# Side-chain substitutions in a nanobody against a helix-turn-helix protein

## The site

A surface that mixes acidic, basic and nonpolar side chains poses a difficult chemical problem. A binder has to cover the nonpolar patches while supplying partners for the charged groups that it shields from water. The target here, a helix-turn-helix protein from Sphingobacteriaceae, presents such a surface across its helices and loops, and the binder is a nanobody (VHH) of 118 residues.

Target sequence: MEDLLNVKTKNVAGNIRKIREYRDYTQDYLAAKLKISQNAYSKIELGYSKLTVDRLFQIAAILEVQVTHFLTMNHNDLIKIIAEDENRQAKAV

Starting nanobody sequence: QVQLVETGGGLVQPGGSLKLSCAASGSKFIFNLMGWYRQAPGKQRELVATMNRYGLYISEDSVKGRFTISRDNAKNTVYLQMNSLKPEDTAVYYCNAVLARGGMREYWGQGTQVTVSS

Here is the predicted structure of the unmutated complex.
């Protein structure tokens, strides 16, 4: 039971890290938007700290990703969806 | 040359209201995040609220229920409706915009003074 919960927490933390990197946001930038230290933010991405639901929604808003996708998708599929959306935004130019 | 121009600041009595606007020019893309920071005398600049392209936002706990952020993506404009203003809301309010396209770029306005005093 503990191993399963740890795997799911690390999957969400990994998704957060990969999407932040895809958008080229720094950890300091995320930390500033969340009003926490960069070290506290880094622990979120490593899966070393517990995420509240409120915190997850805040991160999802900054990264422009639905919370349900963070919880259910692997990072490769998630990045694919994000890249397709960004291609649609490029057509507006 | 992205330029952010804030309007709507001023002097107001406690309990009063102000609406800040920030219009962005010089970008052909919709900004990923647009929002507001504030800096009170002797304090660090802090996030007040920021909104993504889809209307989802985060805001500082001390302003929840009193301040409402909104944006018009077609105009690349962000607004902050400030109600029930308190003396502790006195600060310079800065517009902030972020474009995450080919690298992260962050833009700031010059700031607008909000003073809440009798």
């Amino acid at each position: 039971m503990e191993d399963l919960l740890n795997v799911k927490t690390k999957n969400v933390a990994g998704n957060i890290r990969k999407i932040r990197e895809y958008r080229d946001y720094t950890q300091d930038y995320l930390a500033a938007k969340l009003k926490i230290s960069q070290n506290a933010y880094s622990k979120i991405e490593l899966g070393y700290s517990k995420l509240t639901v409120d915190r997850l929604f805040q991160i999802a808003a900054i990264l422009e990703v639905q919370v349900t996708h963070f919880l259910t998708m692997n990072h490769n599929d998630l990045i694919k969806i994000i890249a397709e959306d960004e291609n649609r935004q490029a057509k507006a130019v | 040359q992205v330029q952010l121009v804030e309007t709507g600041g001023g002097l107001v009595q406690p309990g009063g209201s102000l609406k800040l606007s920030c219009a962005a020019s010089g970008s052909k893309f919709i900004f990923n995040l647009m929002g507001w920071y504030r800096q009170a005398p002797g304090k660090q600049r802090e996030l007040v609220a920021t909104m993504n392209r889809y209307g989802l936002y985060i805001s500082e706990d001390s302003v929840k229920g009193r301040f409402t952020i909104s944006r018009d993506n077609a105009k690349n404009t962000v607004y902050l409706q400030m109600n029930s203003l308190k003396p502790e809301d006195t600060a310079v309010y800065y517009c902030n915009a972020v474009l995450a396209r080919g690298g992260m770029r962050e833009y700031w306005g010059q700031g607008t003074q909000v003073t809440v005093s009798s």

Residues are numbered sequentially along each chain, without an antibody numbering scheme. All structures and outcomes are computed, and none is measured in an assay.

In the starting model, the binder's CDR1 and CDR2 gather around target Ile62 and Glu64, CDR3 lies against target Tyr25 and Tyr29, and the framework meets target Lys33 and Lys35. Each design makes one substitution in the template, meaning the best design so far, and is compared with it.

## CDR2 and the tip of CDR3

For binding to the target, p.Thr50Ser is predicted to be strongly detrimental. Binder Thr50, in CDR2, only grazes target Lys33, yet the serine variant yields no reliable model of the complex. That marginal contact does not explain the loss. The missing methyl group may support neighboring binder side chains or the local backbone shape.

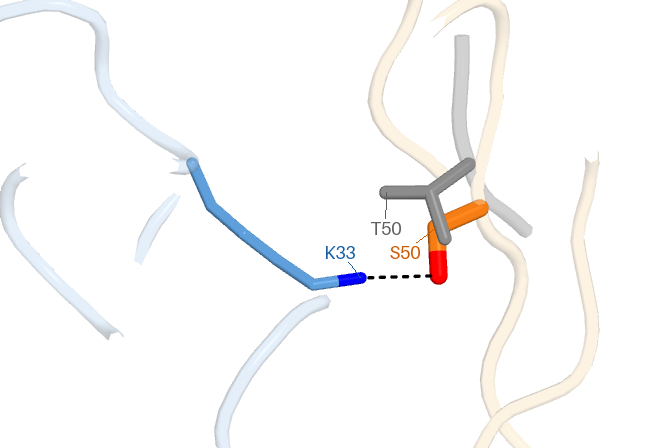
Close-up of p.Thr50Ser near target Lys33, with the old side chain in gray, the new one in orange and target residues in blue. Dashes in these pictures mark polar contacts in a single prediction; only those that persist from model to model count as bonds in the text.

Relative to the template, p.Tyr54Leu is likely to be very detrimental to binding in the model. Binder Tyr54, also in CDR2, rests against target Glu64 and hydrogen-bonds to target Asp85. With leucine, the complex cannot be placed with confidence. Leucine has neither a flat ring nor a hydroxyl group, which plausibly makes it a poor neighbor for these acidic residues.

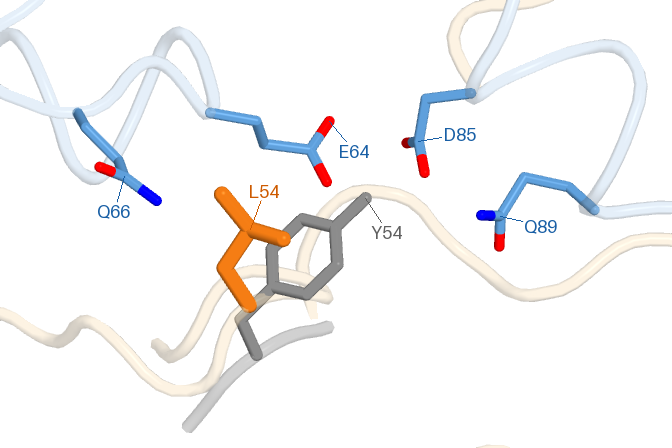
Close-up of p.Tyr54Leu with target Glu64, Gln66, Asp85 and Gln89.

The p.Arg101Gly variant is predicted to keep roughly the affinity of the template. Binder Arg101, in CDR3, makes only glancing contact with target Glu86 and Ala90. Glycine instead forms a main-chain hydrogen bond with the backbone of target Arg23. The backbone of binder Gly103 also bonds to target Asp24, and binder Glu60 settles against target Lys35. The arginine side chain appears dispensable, but the new contacts bring no clear advantage and the substitution is not kept.

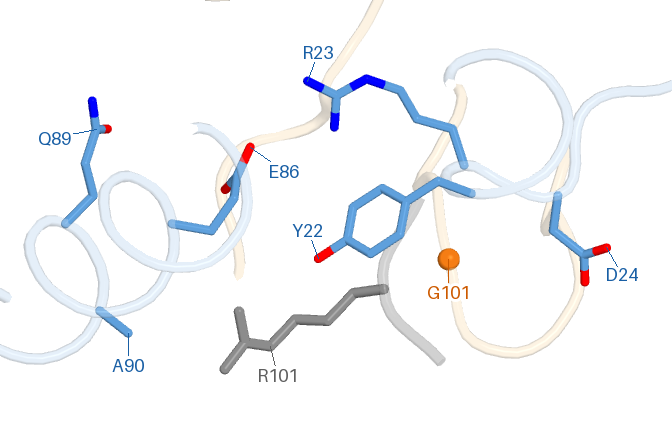
Close-up of p.Arg101Gly with target residues including Arg23, Asp24, Glu86 and Ala90.

The computed change in binding for p.Asn52Met is a large decrease. Binder Asn52, in CDR2, hydrogen-bonds to the backbone of target Ala61 and lies against target Glu64. The methionine variant has no dependable binding pose. A short amide suits an exposed stretch of backbone, whereas methionine is longer and cannot donate a side-chain hydrogen bond, so both size and polarity may contribute.

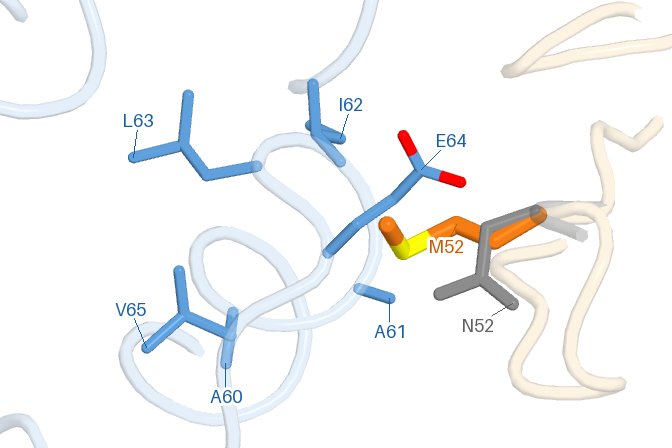
Close-up of p.Asn52Met, with the variant laid onto the earlier design's pose, beside target Ala60 through Val65.

The substitution p.Tyr57Leu is expected to weaken binding severely. Binder Tyr57 belongs to CDR2 but has no persistent contact with the target, and yet no convincing complex emerges with leucine. Direct contacts offer no explanation. The ring may help to hold CDR2 in shape.

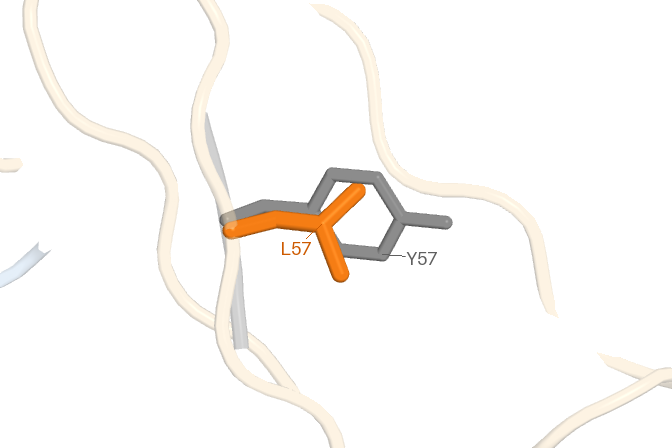
Close-up of p.Tyr57Leu, with no target residue near enough to be drawn.

## CDR3 beside target Arg23 and Tyr25

For binding, p.Ala100Asp is predicted to be highly detrimental. Binder Ala100 sets its methyl group against target Tyr25, and the aspartate variant gives no trustworthy pose. Although target Arg23 is nearby, the likely cost of stripping water from a carboxylate beside an aromatic ring may outweigh any attraction between the charges.

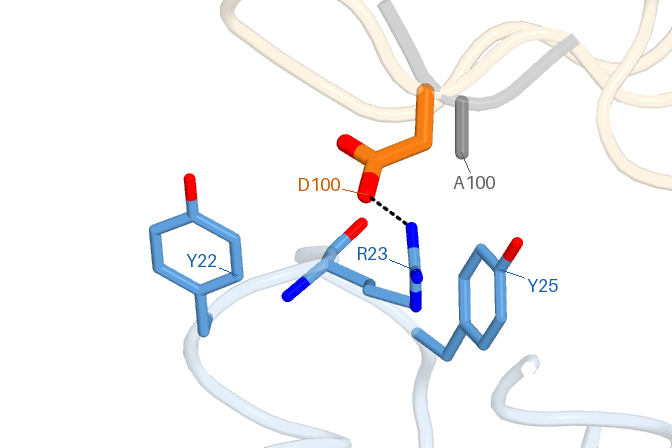
Close-up of p.Ala100Asp with target Tyr22, Arg23 and Tyr25.

Compared with the template, p.Ala100Pro is also likely, by computation, to be very detrimental to binding. The alanine contact with target Tyr25 again gives way to an unresolved binding mode. Proline is uncharged, but it removes the backbone NH and restricts the main chain, which may prevent CDR3 from adopting the shape that fits here. The starting design remains the template.

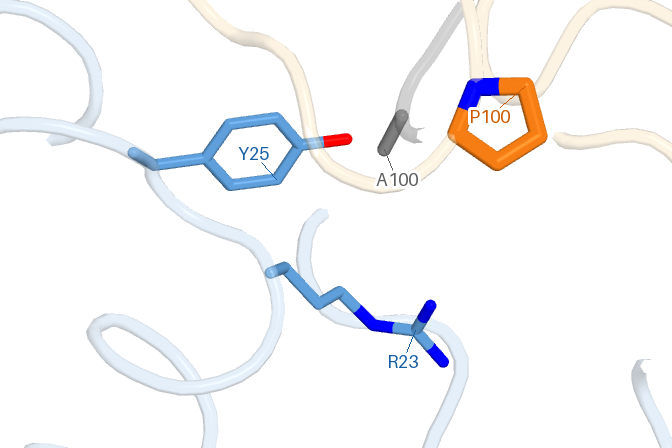
Close-up of p.Ala100Pro with target Arg23 and Tyr25.

The p.Ala100Ser variant is predicted to gain affinity for the target. Where alanine touches target Tyr25 alone, serine lies against both Tyr25 and target Arg23. It adds a hydroxyl group with little bulk, no charge and no proline-like constraint, and this probably lets it extend the contact without disturbing the loop. This design becomes the template.

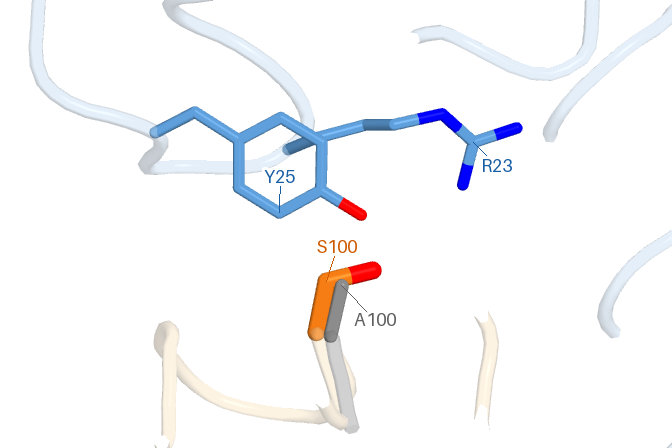
Close-up of p.Ala100Ser with target Arg23 and Tyr25.

## CDR2 along target Ala61 and Glu64

The computed change in binding for p.Leu56His is negligible. Binder Leu56, in CDR2, only brushes target Ala61, while histidine makes fuller contact with it. Closer packing on this small side chain is apparently insufficient by itself, and the template retains leucine.

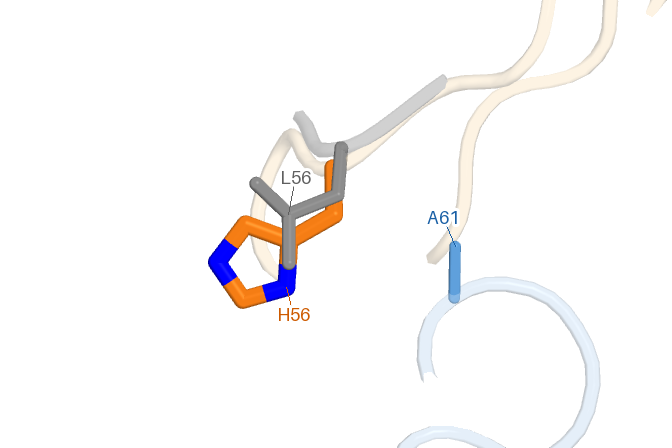
Close-up of p.Leu56His with target Ala61.

The substitution p.Leu56Gln is expected to improve binding. Glutamine also replaces the faint leucine contact with closer packing on target Ala61, and it adds a hydrogen bond to the backbone of target Val65. Elsewhere, binder Tyr54 loses its hydrogen bond to target Asp85, and the backbone of binder Met104 loses its bond to target Asp24. The comparison with histidine suggests that the benefit comes from a flexible amide able to reach the target's main chain. Gln56 joins Ser100 in the template.

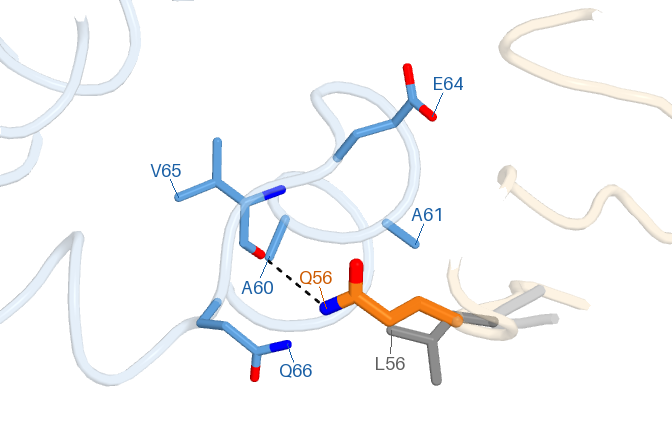
Close-up of p.Leu56Gln with target Ala60, Ala61, Glu64, Val65 and Gln66.

For binding to the target, p.Arg53Leu is predicted to be strongly detrimental. Binder Arg53, in CDR2, forms salt bridges with target Glu64 and Glu86 and a backbone hydrogen bond to Glu64, despite lying near the like charge of target Arg23. Leucine keeps only slight contact with target Glu64 and Gln89.

The changes extend across the interface. Binder Tyr54 regains target Asp85 and binder Ser100 hydrogen-bonds to target Arg23. However, binder Leu47 and Asn96 lose their hydrogen bonds to target Lys35 and Lys33, respectively, and binder Val98 leaves target Tyr29. The arginine's charge pairing therefore seems to help position the whole nanobody.

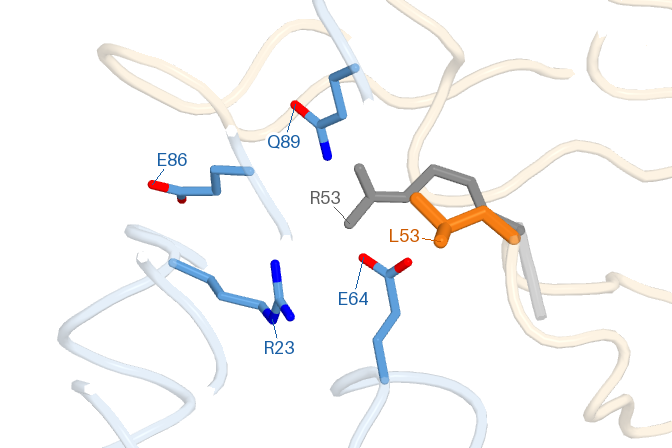
Close-up of p.Arg53Leu with target Arg23, Glu64, Glu86 and Gln89.

## CDR3 and CDR2 across the binding face

Relative to the template, p.Asn96Gln is likely to be neutral for modelled binding. Binder Asn96, at the base of CDR3, hydrogen-bonds to target Lys33, and glutamine does the same. The backbone of binder Met104 also recovers its bond to target Asp24. The flexible lysine can apparently meet an amide of either length, and Asn96 stays.

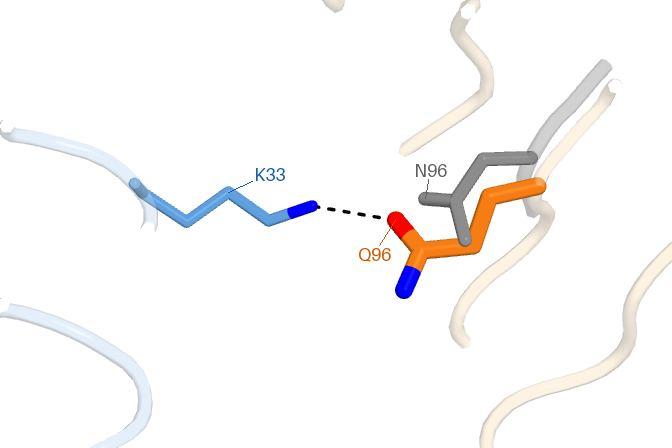
Close-up of p.Asn96Gln with target Lys33.

The p.Ser100Tyr variant is predicted to lose much of its affinity. Binder Ser100 fits against target Arg23 and Tyr25. Tyrosine keeps the Arg23 contact and hydrogen-bonds to the backbone of target Tyr22, but no longer lies against Tyr25. Binder Tyr54 bonds to target Asp85 and binder Ile58 meets target Lys33, while hydrogen bonds disappear between binder Leu47 and target Lys35, binder Gln56 and target Val65, and binder Asn96 and target Lys33.

The large ring probably shifts the nanobody on the target. Taken together, the variants at position 100 point to a need for a small, uncharged residue with an unconstrained backbone.

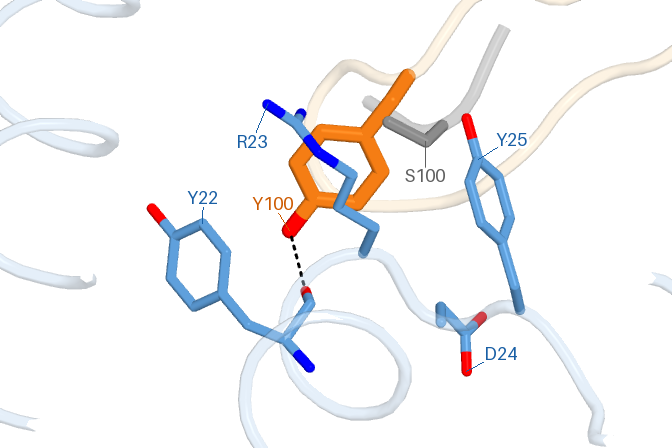
Close-up of p.Ser100Tyr with target Tyr22, Arg23, Asp24 and Tyr25.

The computed change in binding for p.Tyr57His is minimal. In this template binder Tyr57 just reaches target Ala61, and histidine does likewise. Since histidine is tolerated where leucine was not, a flat ring or a polar group may matter to CDR2 itself, although the two were tried in different templates. Tyr57 is retained.

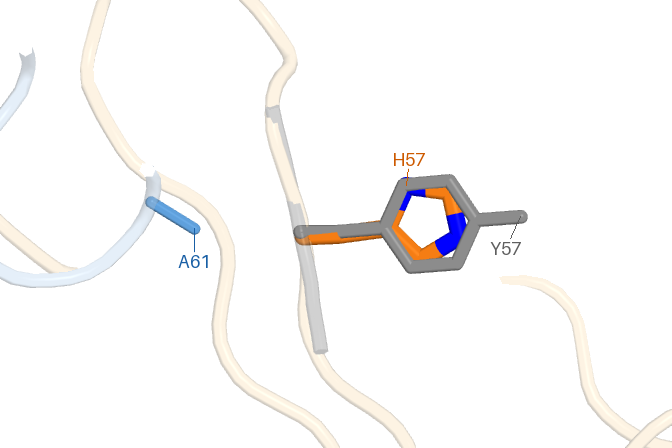
Close-up of p.Tyr57His with target Ala61.

The substitution p.Val98Ala is expected to improve binding. Binder Val98, in CDR3, contacts target Tyr25 and Tyr29, whereas alanine contacts only Tyr29. Binder Leu33, however, now reaches target Tyr29 and Lys33, and binder Leu47 exchanges its backbone hydrogen bond to target Lys35 for packing against that residue. Binder Gln56 loses both its contact with target Ala61 and its bond to target Val65.

Removing the branched side chain plausibly lets the nanobody settle closer to the target helix that carries Tyr29 and Lys33. Ala98 is carried forward with Gln56 and Ser100.

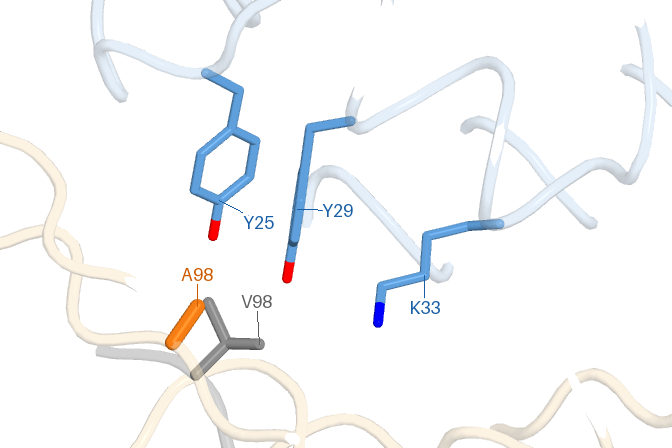
Close-up of p.Val98Ala with target Tyr25, Tyr29 and Lys33.

For binding, p.Arg53Glu is predicted to be severely detrimental. In this template binder Arg53 keeps its salt bridges to target Glu64 and Glu86 and its backbone bond to Glu64, and it also hydrogen-bonds to target Gln89. The glutamate variant produces no credible complex. A negative charge might complement target Arg23, but it would face both glutamates. As with leucine, losing the positive charge is the probable cause, here compounded by repulsion.

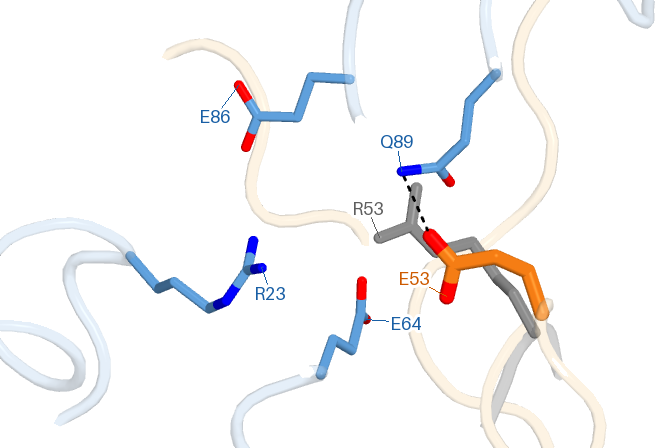
Close-up of p.Arg53Glu with target Arg23, Glu64, Glu86 and Gln89.

## The resulting interface

The best design combines p.Leu56Gln, p.Val98Ala and p.Ala100Ser. Its predicted binding is far better than that of the starting nanobody, and its interface is modelled with confidence.

Final nanobody sequence: QVQLVETGGGLVQPGGSLKLSCAASGSKFIFNLMGWYRQAPGKQRELVATMNRYGQYISEDSVKGRFTISRDNAKNTVYLQMNSLKPEDTAVYYCNAALSRGGMREYWGQGTQVTVSS

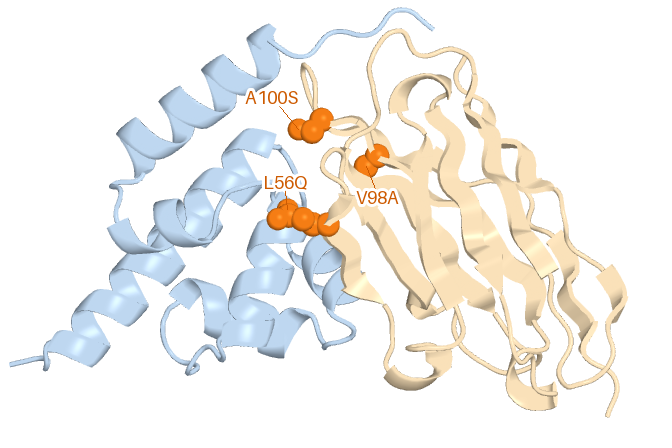
The whole final complex, with the target in pale blue, the binder in pale orange and the side chains that differ from the start as orange spheres.

Around target Glu64, the predictions favor polar and positively charged partners. Binder Arg53 pairs with target Glu64 and Glu86, Asn52 bonds to the backbone of target Ala61, and Tyr54 lies on Glu64 while bonding to target Gln89. Binder Asn32 also bonds to Glu64, although it is not varied. Glutamine is preferred at binder position 56, but its bond to the target backbone does not persist in the final model.

At target Tyr25 and Tyr29, the predictions favor small CDR3 residues: alanine at binder position 98 and serine at 100, which in the final model also bonds to the backbone of target Arg23. Target Lys33 accepts an amide of either length at binder position 96. Other contacts are modelled but untested by substitution. Binder Tyr37 bonds to target Lys33, binder Glu46 and Glu60 pair with target Lys35, and binder Leu33, Leu47, Ile58 and Met104 supply nonpolar packing.

The predictions argue against aliphatic replacements at binder positions 52 to 54, an acid at 53, and aspartate, proline or a bulky ring at 100. They also favor keeping Thr50 and a ring at position 57, even though both make little contact with the target.